# Substitutions in a nanobody designed against TsaE

The target is the tRNA threonylcarbamoyladenosine biosynthesis protein TsaE from Acidobacteriota.

Target sequence: MTESETQTTRSEAETGAVGRDVAKTLGSGSVVLLSGDLGVGKTAFVRGMAEGLGIDPADVSSPTFTLVQEYRGGRLPLYHVDLYRLKSIEVPDLGLDEITLAGGVTAIEWPDRLPRPFAGAITVRIEHVDASTRTISIE

Starting nanobody, numbered sequentially rather than by an antibody scheme: QVQLQESGGGLVQPGGSLRLSCAASGSISSFYGMGWYRQPPGKQREWVATITGSGELYYADSVKGRFAISRDNAKNTVYLQMNDLKPEDTAVYYCNALSRRSLSWGQGTQVTVSS

Predicted structure:
């Protein structure tokens, strides 16, 4: 992985490894926005992020129904948010401003549902190429 | 695109010191963080140290107290000071950086600790 904005991964494990490497560089208050279609690997990326923070990746599961999950045990807490089931008008009820100010790392799946952008947020786009292959870019 | 170039590797005796440098083509003051990894012979790449954009420092347990990561924003360079080197520190050392537009890696510099 040298010089390119776009990385190619050929498995869920490789997608997770990118998330791990990203999370190893993040400090308190970081927000990561995860864009991509259903099943593309967003939760695998978050599981990698947990590993990068020193959190047991087995604890990570999709918060599609719970909306917000908090994982602890590493160097910073990881807040895992999934906006798939919400309309933009419903998002303020989650208290995301308070979560992002709590001093951990926040990963948000389906960020197009956000009513406003987060200043300083990192956007990671994961796109399908074929059954096992994805591209990952930072915007 | 951010380009990263490591330097400072070499052959050193156990107990010796080296300082690695990682020069970036962009302004590192705007990066979310930078770090060092290493790949020992026949092993997978492993994390060594991180300096975040706000200056927080994190180290792998195996190097705490012996290695120190630092940066010089004016020179767009991150350093890894390695003291009390041991044969198990032998590896290719890579730096990486998370900018607003990319996660970038350098090409690596070889560190060999041998008597």
């Amino acid at each position: 992985m040298t010089e390119s904005e776009t990385q190619t991964t050929r498995s869920e494990a490789e997608t997770g490894a990118v998330g791990r490497d990203v999370a190893k560089t993040l400090g308190s208050g970081s927000v990561v926005l995860l864009s991509g279609d259903l099943g593309v690997g967003k939760t695998a990326f978050v599981r990698g992020m947990a590993e990068g923070l020193g959190i047991d990746p087995a604890d990570v599961s999709s918060p599609t129904f719970t909306l917000v999950q908090e994982y602890r045990g590493g160097r910073l807490p990881l807040y895992h948010v999934d906006l798939y089931r919400l309309k933009s008008i419903e998002v303020p009820d989650l208290g995301l401003d308070e979560i992002t100010l709590a001093g951990g790392v926040t990963a948000i799946e389906w960020p197009d549902r956000l009513p406003r952008p987060f200043a300083g947020a990192i956007t990671v786009r994961i796109e399908h190429v074929d059954a096992s292959t994805r591209t990952i870019s930072i915007e | 695109q951010v380009q990263l170039q490591e330097s400072g590797g070499g052959l050193v005796q156990p107990g010796g010191s080296l300082r690695l440098s990682c020069a970036a083509s962009g302004s590192i003051s705007s990066f979310y963080g930078m770090g060092w990894y290493r790949q020992p012979p026949g092993k997978q790449r492993e994390w060594v140290a991180t300096i975040t954009g706000s200056g927080e420092l994190y180290y792998a347990d195996s190097v705490k107290g012996r290695f120190a990561i630092s940066r010089d924003n004016a020179k767009n360079t991150v350093y890894l000071q390695m003291n009390d080197l041991k044969p198990e520190d032998t590896a290719v050392y890579y730096c990486n950086a998370l900018s607003r537009r990319s996660l970038s890696w350098g090409q690596g510099t070889q560190v060999t600790v041998s008597s």

All structures and binding outcomes described here are computed, and none has been measured.

## 1. p.Leu98Phe + p.Leu103Asp

This pair of CDR3 substitutions is computed to be strongly unfavorable, so the starting design remains the parent sequence. In that design, binder Leu98 rests against target Thr25 and Leu26, at the end of a helix, and binder Leu103 lies against Asp21 of the same helix. The variant cannot be placed reliably, so its contacts are unknown. Phenylalanine may crowd the helix, and aspartate may be repelled by target Asp21.

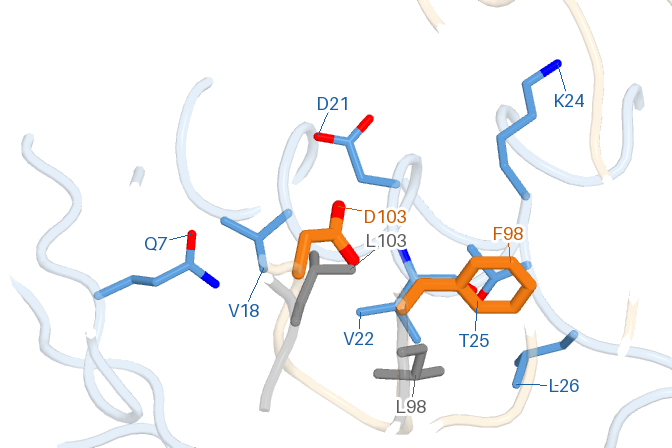
Binder p.Leu98Phe + p.Leu103Asp is overlaid on the parent pose near target Asp21, Thr25 and Leu26, with old side chains gray, new ones orange and target residues blue. Dashes in these pictures mark polar contacts in a single prediction; the discussion ignores those that don't recur across predictions.

## 2. p.Tyr58Arg + p.Arg100Leu

Predicted affinity decreases sharply with these substitutions in CDR2 and CDR3. Binder Tyr58 originally leans on the target's loop residue Arg75, while binder Arg100 only grazes target Ile138 and Glu139. No dependable complex emerges for the variant. Placing one arginine beside another could cause repulsion, although the loss of Arg100 may also contribute.

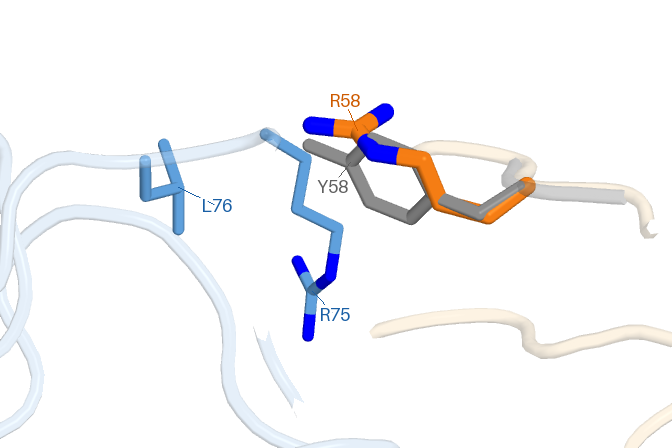
Binder p.Tyr58Arg is overlaid on the parent pose beside target Arg75 and Leu76.

## 3. p.Tyr32Trp + p.Asn96Ser

By the model, this variant is much less likely to bind. In the parent sequence, CDR1 Tyr32 hydrogen-bonds to the backbone of target Gly120 and contacts the strand residue Ile122, while CDR3 Asn96 scarcely reaches target Thr25. The new contacts are uncertain, but tryptophan's double ring may be too bulky for the space beside Ile122.

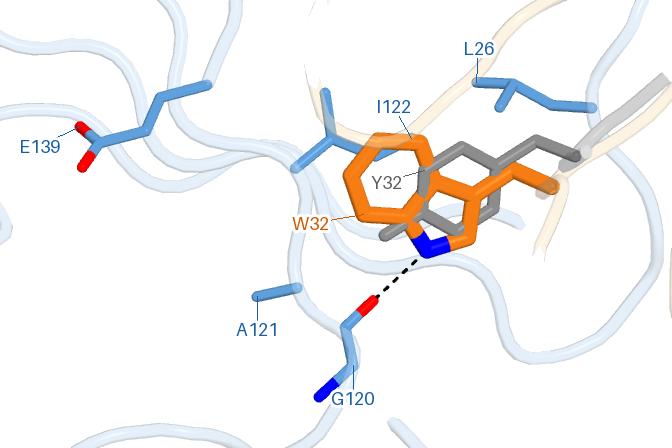
Binder p.Tyr32Trp is shown with target Leu26, Gly120 and Ile122.

## 4. p.Tyr32Val + p.Thr52Gln

Changing CDR1 and CDR2 in this way causes a large decrease in predicted affinity. The binder gives up the ring that meets target Ile122 and the threonine that sits against target Gly27, and its position becomes uncertain. Valine may be too short to replace the ring, or glutamine may bring a polar group with no partner.

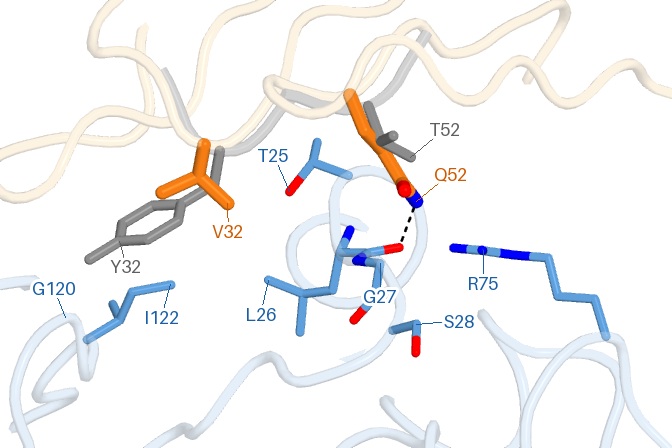
Binder p.Tyr32Val + p.Thr52Gln is shown with target Gly27, Gly120 and Ile122.

## 5. p.Tyr58Lys + p.Leu98Thr

This combination is computed to be highly unfavorable. With no trustworthy complex, any explanation rests on the parent's contacts. Lysine would bring a positive charge near target Arg75, and threonine would offer target Thr25 and Leu26 a shorter, more polar surface than leucine does.

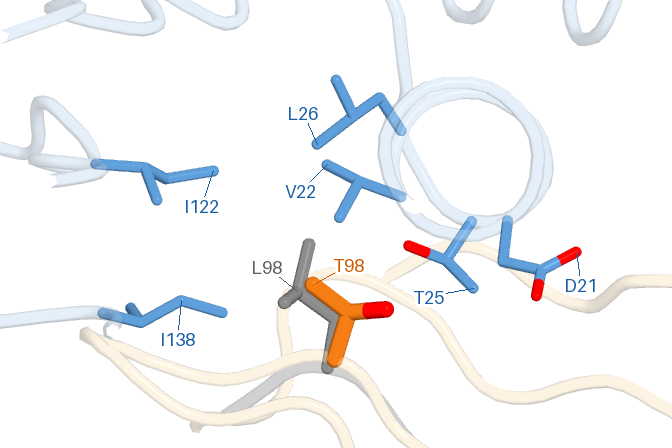
Binder p.Leu98Thr is overlaid on the parent pose near target Val22, Thr25 and Leu26.

## 6. p.Arg101Lys + p.Leu103Gly

With these CDR3 substitutions, the model finds the nanobody far less likely to bind. Binder Arg101 originally brushes target Glu5 and Ile138, and lysine preserves its charge. Glycine is the more drastic change, removing the side chain that meets target Asp21 and perhaps loosening the loop. The variant's placement is too doubtful to test this reading.

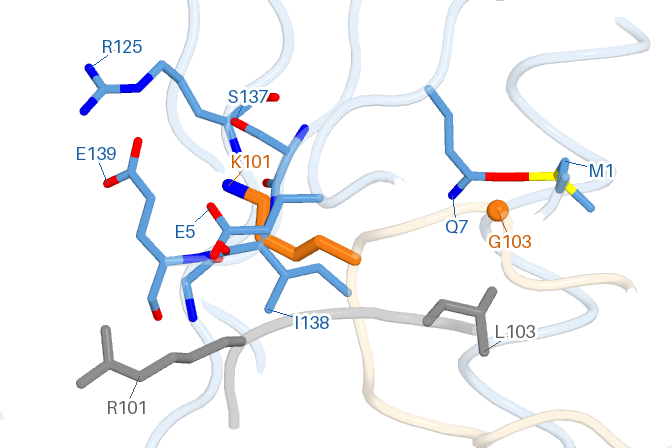
Binder p.Arg101Lys + p.Leu103Gly is overlaid on the parent pose near target Glu5, Gln7 and Ile138.

## 7. p.Tyr58Lys + p.Leu98Val

Predicted affinity decreases steeply for this pair, and no clear binding arrangement is found. Valine keeps binder position 98 hydrophobic but may not reach target Thr25 and Leu26. Because Lys58 is present both here and in variant 5, it alone could account for both results.

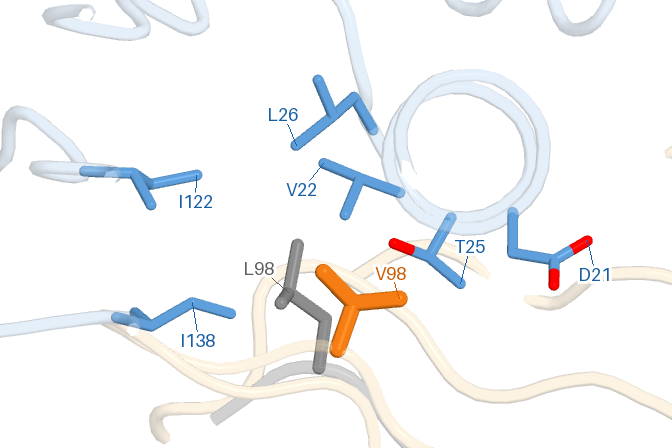
Binder p.Leu98Val is overlaid on the parent pose near target Thr25, Leu26 and Ile122.

## 8. p.Tyr58Leu + p.Asn96His

Together these substitutions are computed to be very unfavorable. Leucine replaces the aromatic ring beside target Arg75 with an aliphatic group, while histidine adds bulk near target Thr25. The first may be a poor neighbor for a charge and the second may crowd the helix, but the new contacts cannot be established.

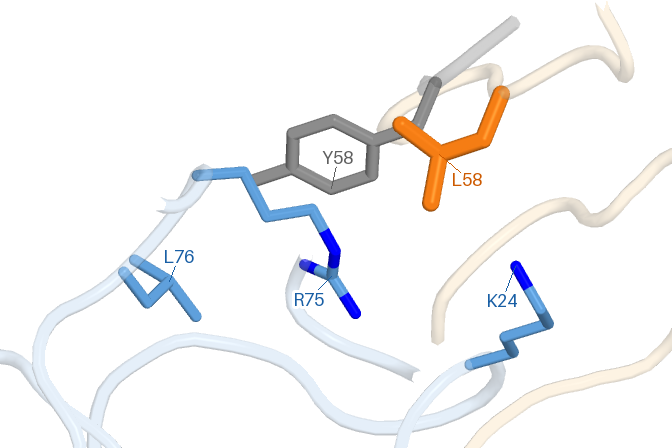
Binder p.Tyr58Leu is shown with target Lys24, Arg75 and Leu76.

## 9. p.Tyr58Glu + p.Ser102Glu

Introducing these glutamates makes binding much less likely, by the model. Binder Glu58 could in principle pair with target Arg75, but no reliable structure supports this. Binder Ser102 lies against target Glu5 in the parent, so a glutamate there may create repulsion that outweighs any gain.

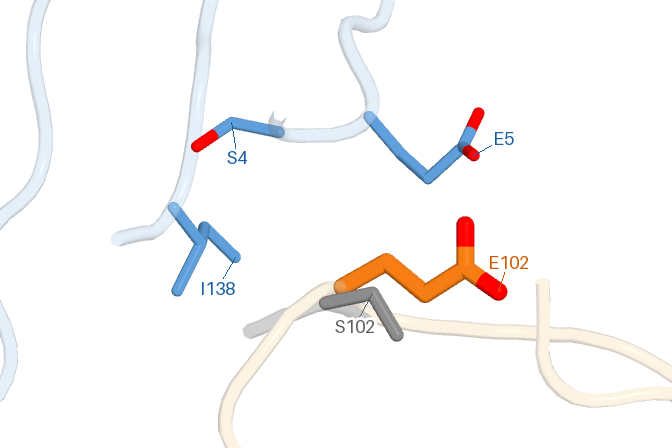
Binder p.Ser102Glu is shown with target Ser4, Glu5 and Ile138.

## 10. p.Ser102Tyr + p.Leu103Phe

A large decrease in predicted affinity follows these neighboring CDR3 substitutions. The original serine and leucine meet target Glu5 and Asp21, respectively, whereas the variant has no well-defined position. Adjacent aromatic rings may be more than this acidic part of the surface can accommodate.

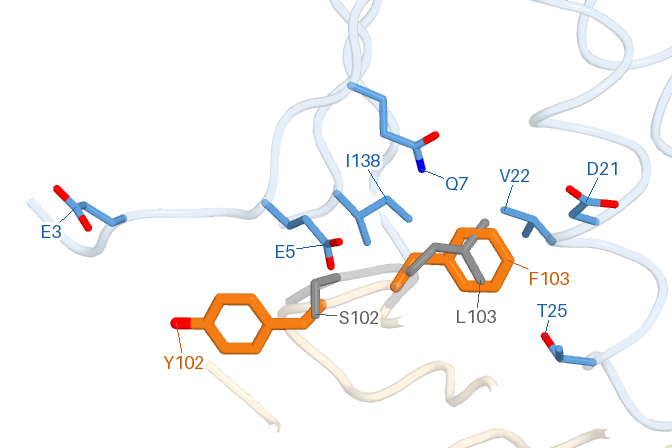
Binder p.Ser102Tyr + p.Leu103Phe is shown with target Glu5, Gln7 and Asp21.

## 11. p.Glu56Tyr + p.Arg101Thr

This variant is computed to be strongly unfavorable, and the parent sequence is still the starting design. The substitutions remove the CDR2 glutamate that hydrogen-bonds to the backbone of target Ser28, along with a CDR3 positive charge near target Glu5. The resulting complex is too uncertain to interpret, though added bulk at 56 or lost charge complementarity at 101 could be responsible.

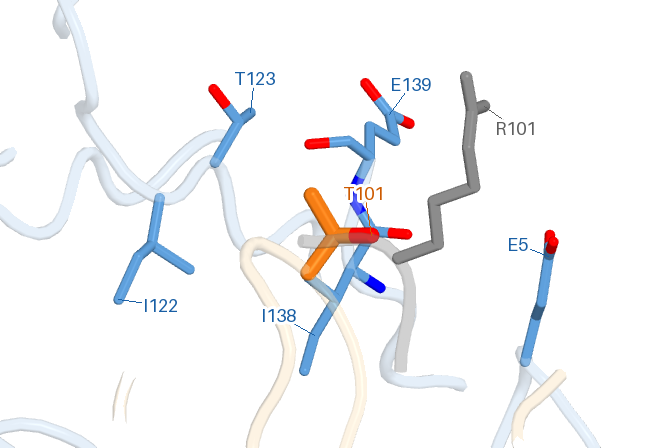
Binder p.Arg101Thr is overlaid on the parent pose near target Glu5, Ile138 and Glu139.

## 12. p.Tyr32Phe + p.Tyr58Phe

Predicted affinity decreases when both tyrosines lose their hydroxyl groups, and neither substitution is kept. Binder Phe32 still touches target Gly120 and Ile122 but cannot form the hydrogen bond to Gly120, while binder Phe58 stays against target Arg75. Since the packing survives, the result suggests that polarity is useful at one or both positions.

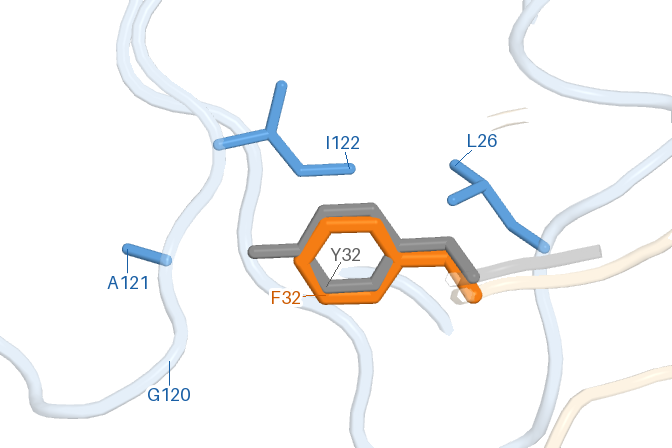
Binder p.Tyr32Phe is shown with target Gly120, Ala121 and Ile122.

## 13. p.Tyr32His + p.Tyr58Asn

Predicted affinity increases with this pair, which is carried into a new parent sequence. Binder His32 keeps the contact with target Ile122 without the hydrogen bond to Gly120, and binder Asn58 only skims target Arg75. Elsewhere, framework Tyr37 gains packing against target Asp21, and CDR2 Thr50 against target Lys24. Binder Glu56 loses its hydrogen bond to target Ser28, and binder Leu103 its contact with Asp21.

The contacts at the substituted positions do not explain the gain. Smaller polar side chains may let the nanobody settle differently against the helix, though neither substitution can be credited alone. The bond to Gly120 appears dispensable, so its loss is an incomplete explanation for variant 12.

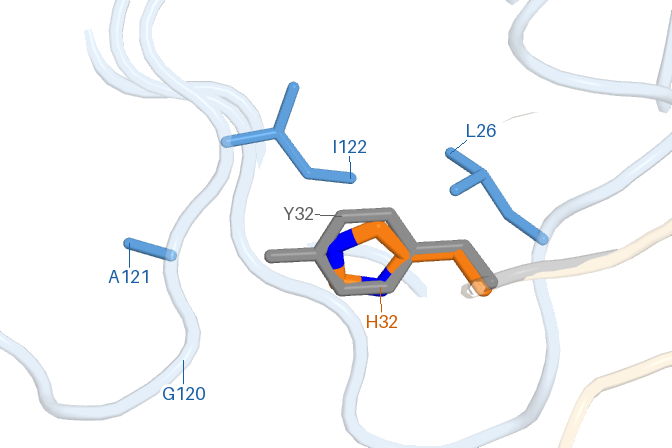
Binder p.Tyr32His is shown with target Leu26, Gly120 and Ile122.

## 14. p.Thr52Leu + p.Ser102Gly

By the model, this variant is more likely to bind, and both substitutions join the parent sequence. Where binder Thr52 met target Gly27, Leu52 lies against Thr25 and Leu26, whose side chains offer more nonpolar surface than glycine does. Binder Gly102, like the serine before it, has only marginal contact with target Glu5 and Ile138.

The neighboring binder residue Arg101, however, gains a backbone-to-backbone hydrogen bond with target Glu5, while binder Thr50 loses its packing against target Lys24. Glycine's flexibility may permit the new bond, but its contribution cannot be separated from that of leucine.

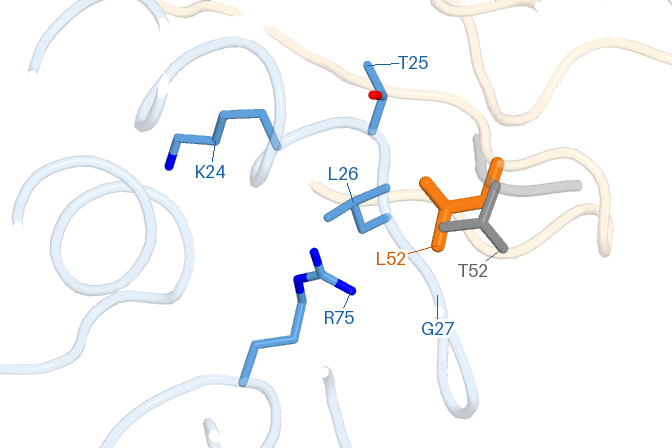
Binder p.Thr52Leu is shown with target Thr25, Leu26 and Gly27.

## 15. p.Leu52Thr + p.Asn58Ile

These CDR2 substitutions are computed to be unfavorable, leaving the parent sequence unchanged. Binder Thr52 returns to target Gly27, and binder Ile58 makes fuller contact with target Arg75. Binder Thr50 gains a hydrogen bond to the backbone of target Lys24, but the bond between binder Arg101 and target Glu5 disappears. Gly102 is still present, so glycine alone does not secure that bond, which may also depend on how CDR2 seats the nanobody.

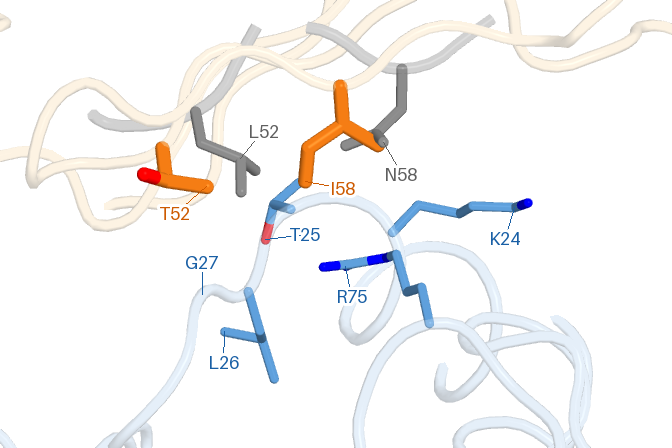
Binder p.Leu52Thr + p.Asn58Ile is shown with target Thr25, Leu26, Gly27 and Arg75.

## The resulting design and what the predictions favor

The best design is variant 14, carrying p.Tyr32His + p.Thr52Leu + p.Tyr58Asn + p.Ser102Gly. Its predicted affinity is far higher than that of the starting nanobody, and its interface is modelled with confidence.

Final sequence: QVQLQESGGGLVQPGGSLRLSCAASGSISSFHGMGWYRQPPGKQREWVATILGSGELNYADSVKGRFAISRDNAKNTVYLQMNDLKPEDTAVYYCNALSRRGLSWGQGTQVTVSS

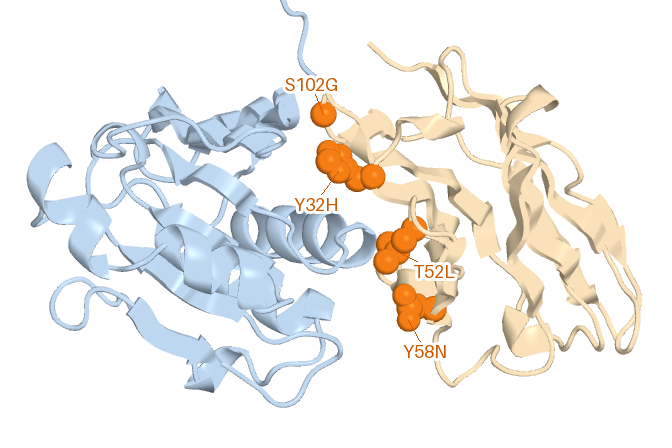
The whole final complex is shown with the target pale blue, the binder pale orange and the side chains that differ from the start as orange spheres.

The modelled interface centers on the target helix bearing Asp21, Lys24 and Thr25. Framework aromatics cover part of it: Tyr37 and Trp105 meet Asp21, the former with a hydrogen bond, and Trp47 meets Lys24. Binder Thr50, Leu52 and Leu98 gather around target Thr25. Beyond the helix, binder His32 contacts target Ile122, while binder Gln1 and the backbone of Arg101 engage target Glu5.

On the binder, the predictions favor leucines at 52 and 98, a compact polar ring at 32, a small neutral polar residue at 58, and glycine at 102 beside a retained Arg101. They disfavor variants with charged or purely hydrophobic residues at 58, shorter or aromatic replacements for Leu98, and acidic or aromatic residues at 102 and 103. Because every substitution is tested in a pair, these preferences apply most securely to the combinations in which they appear.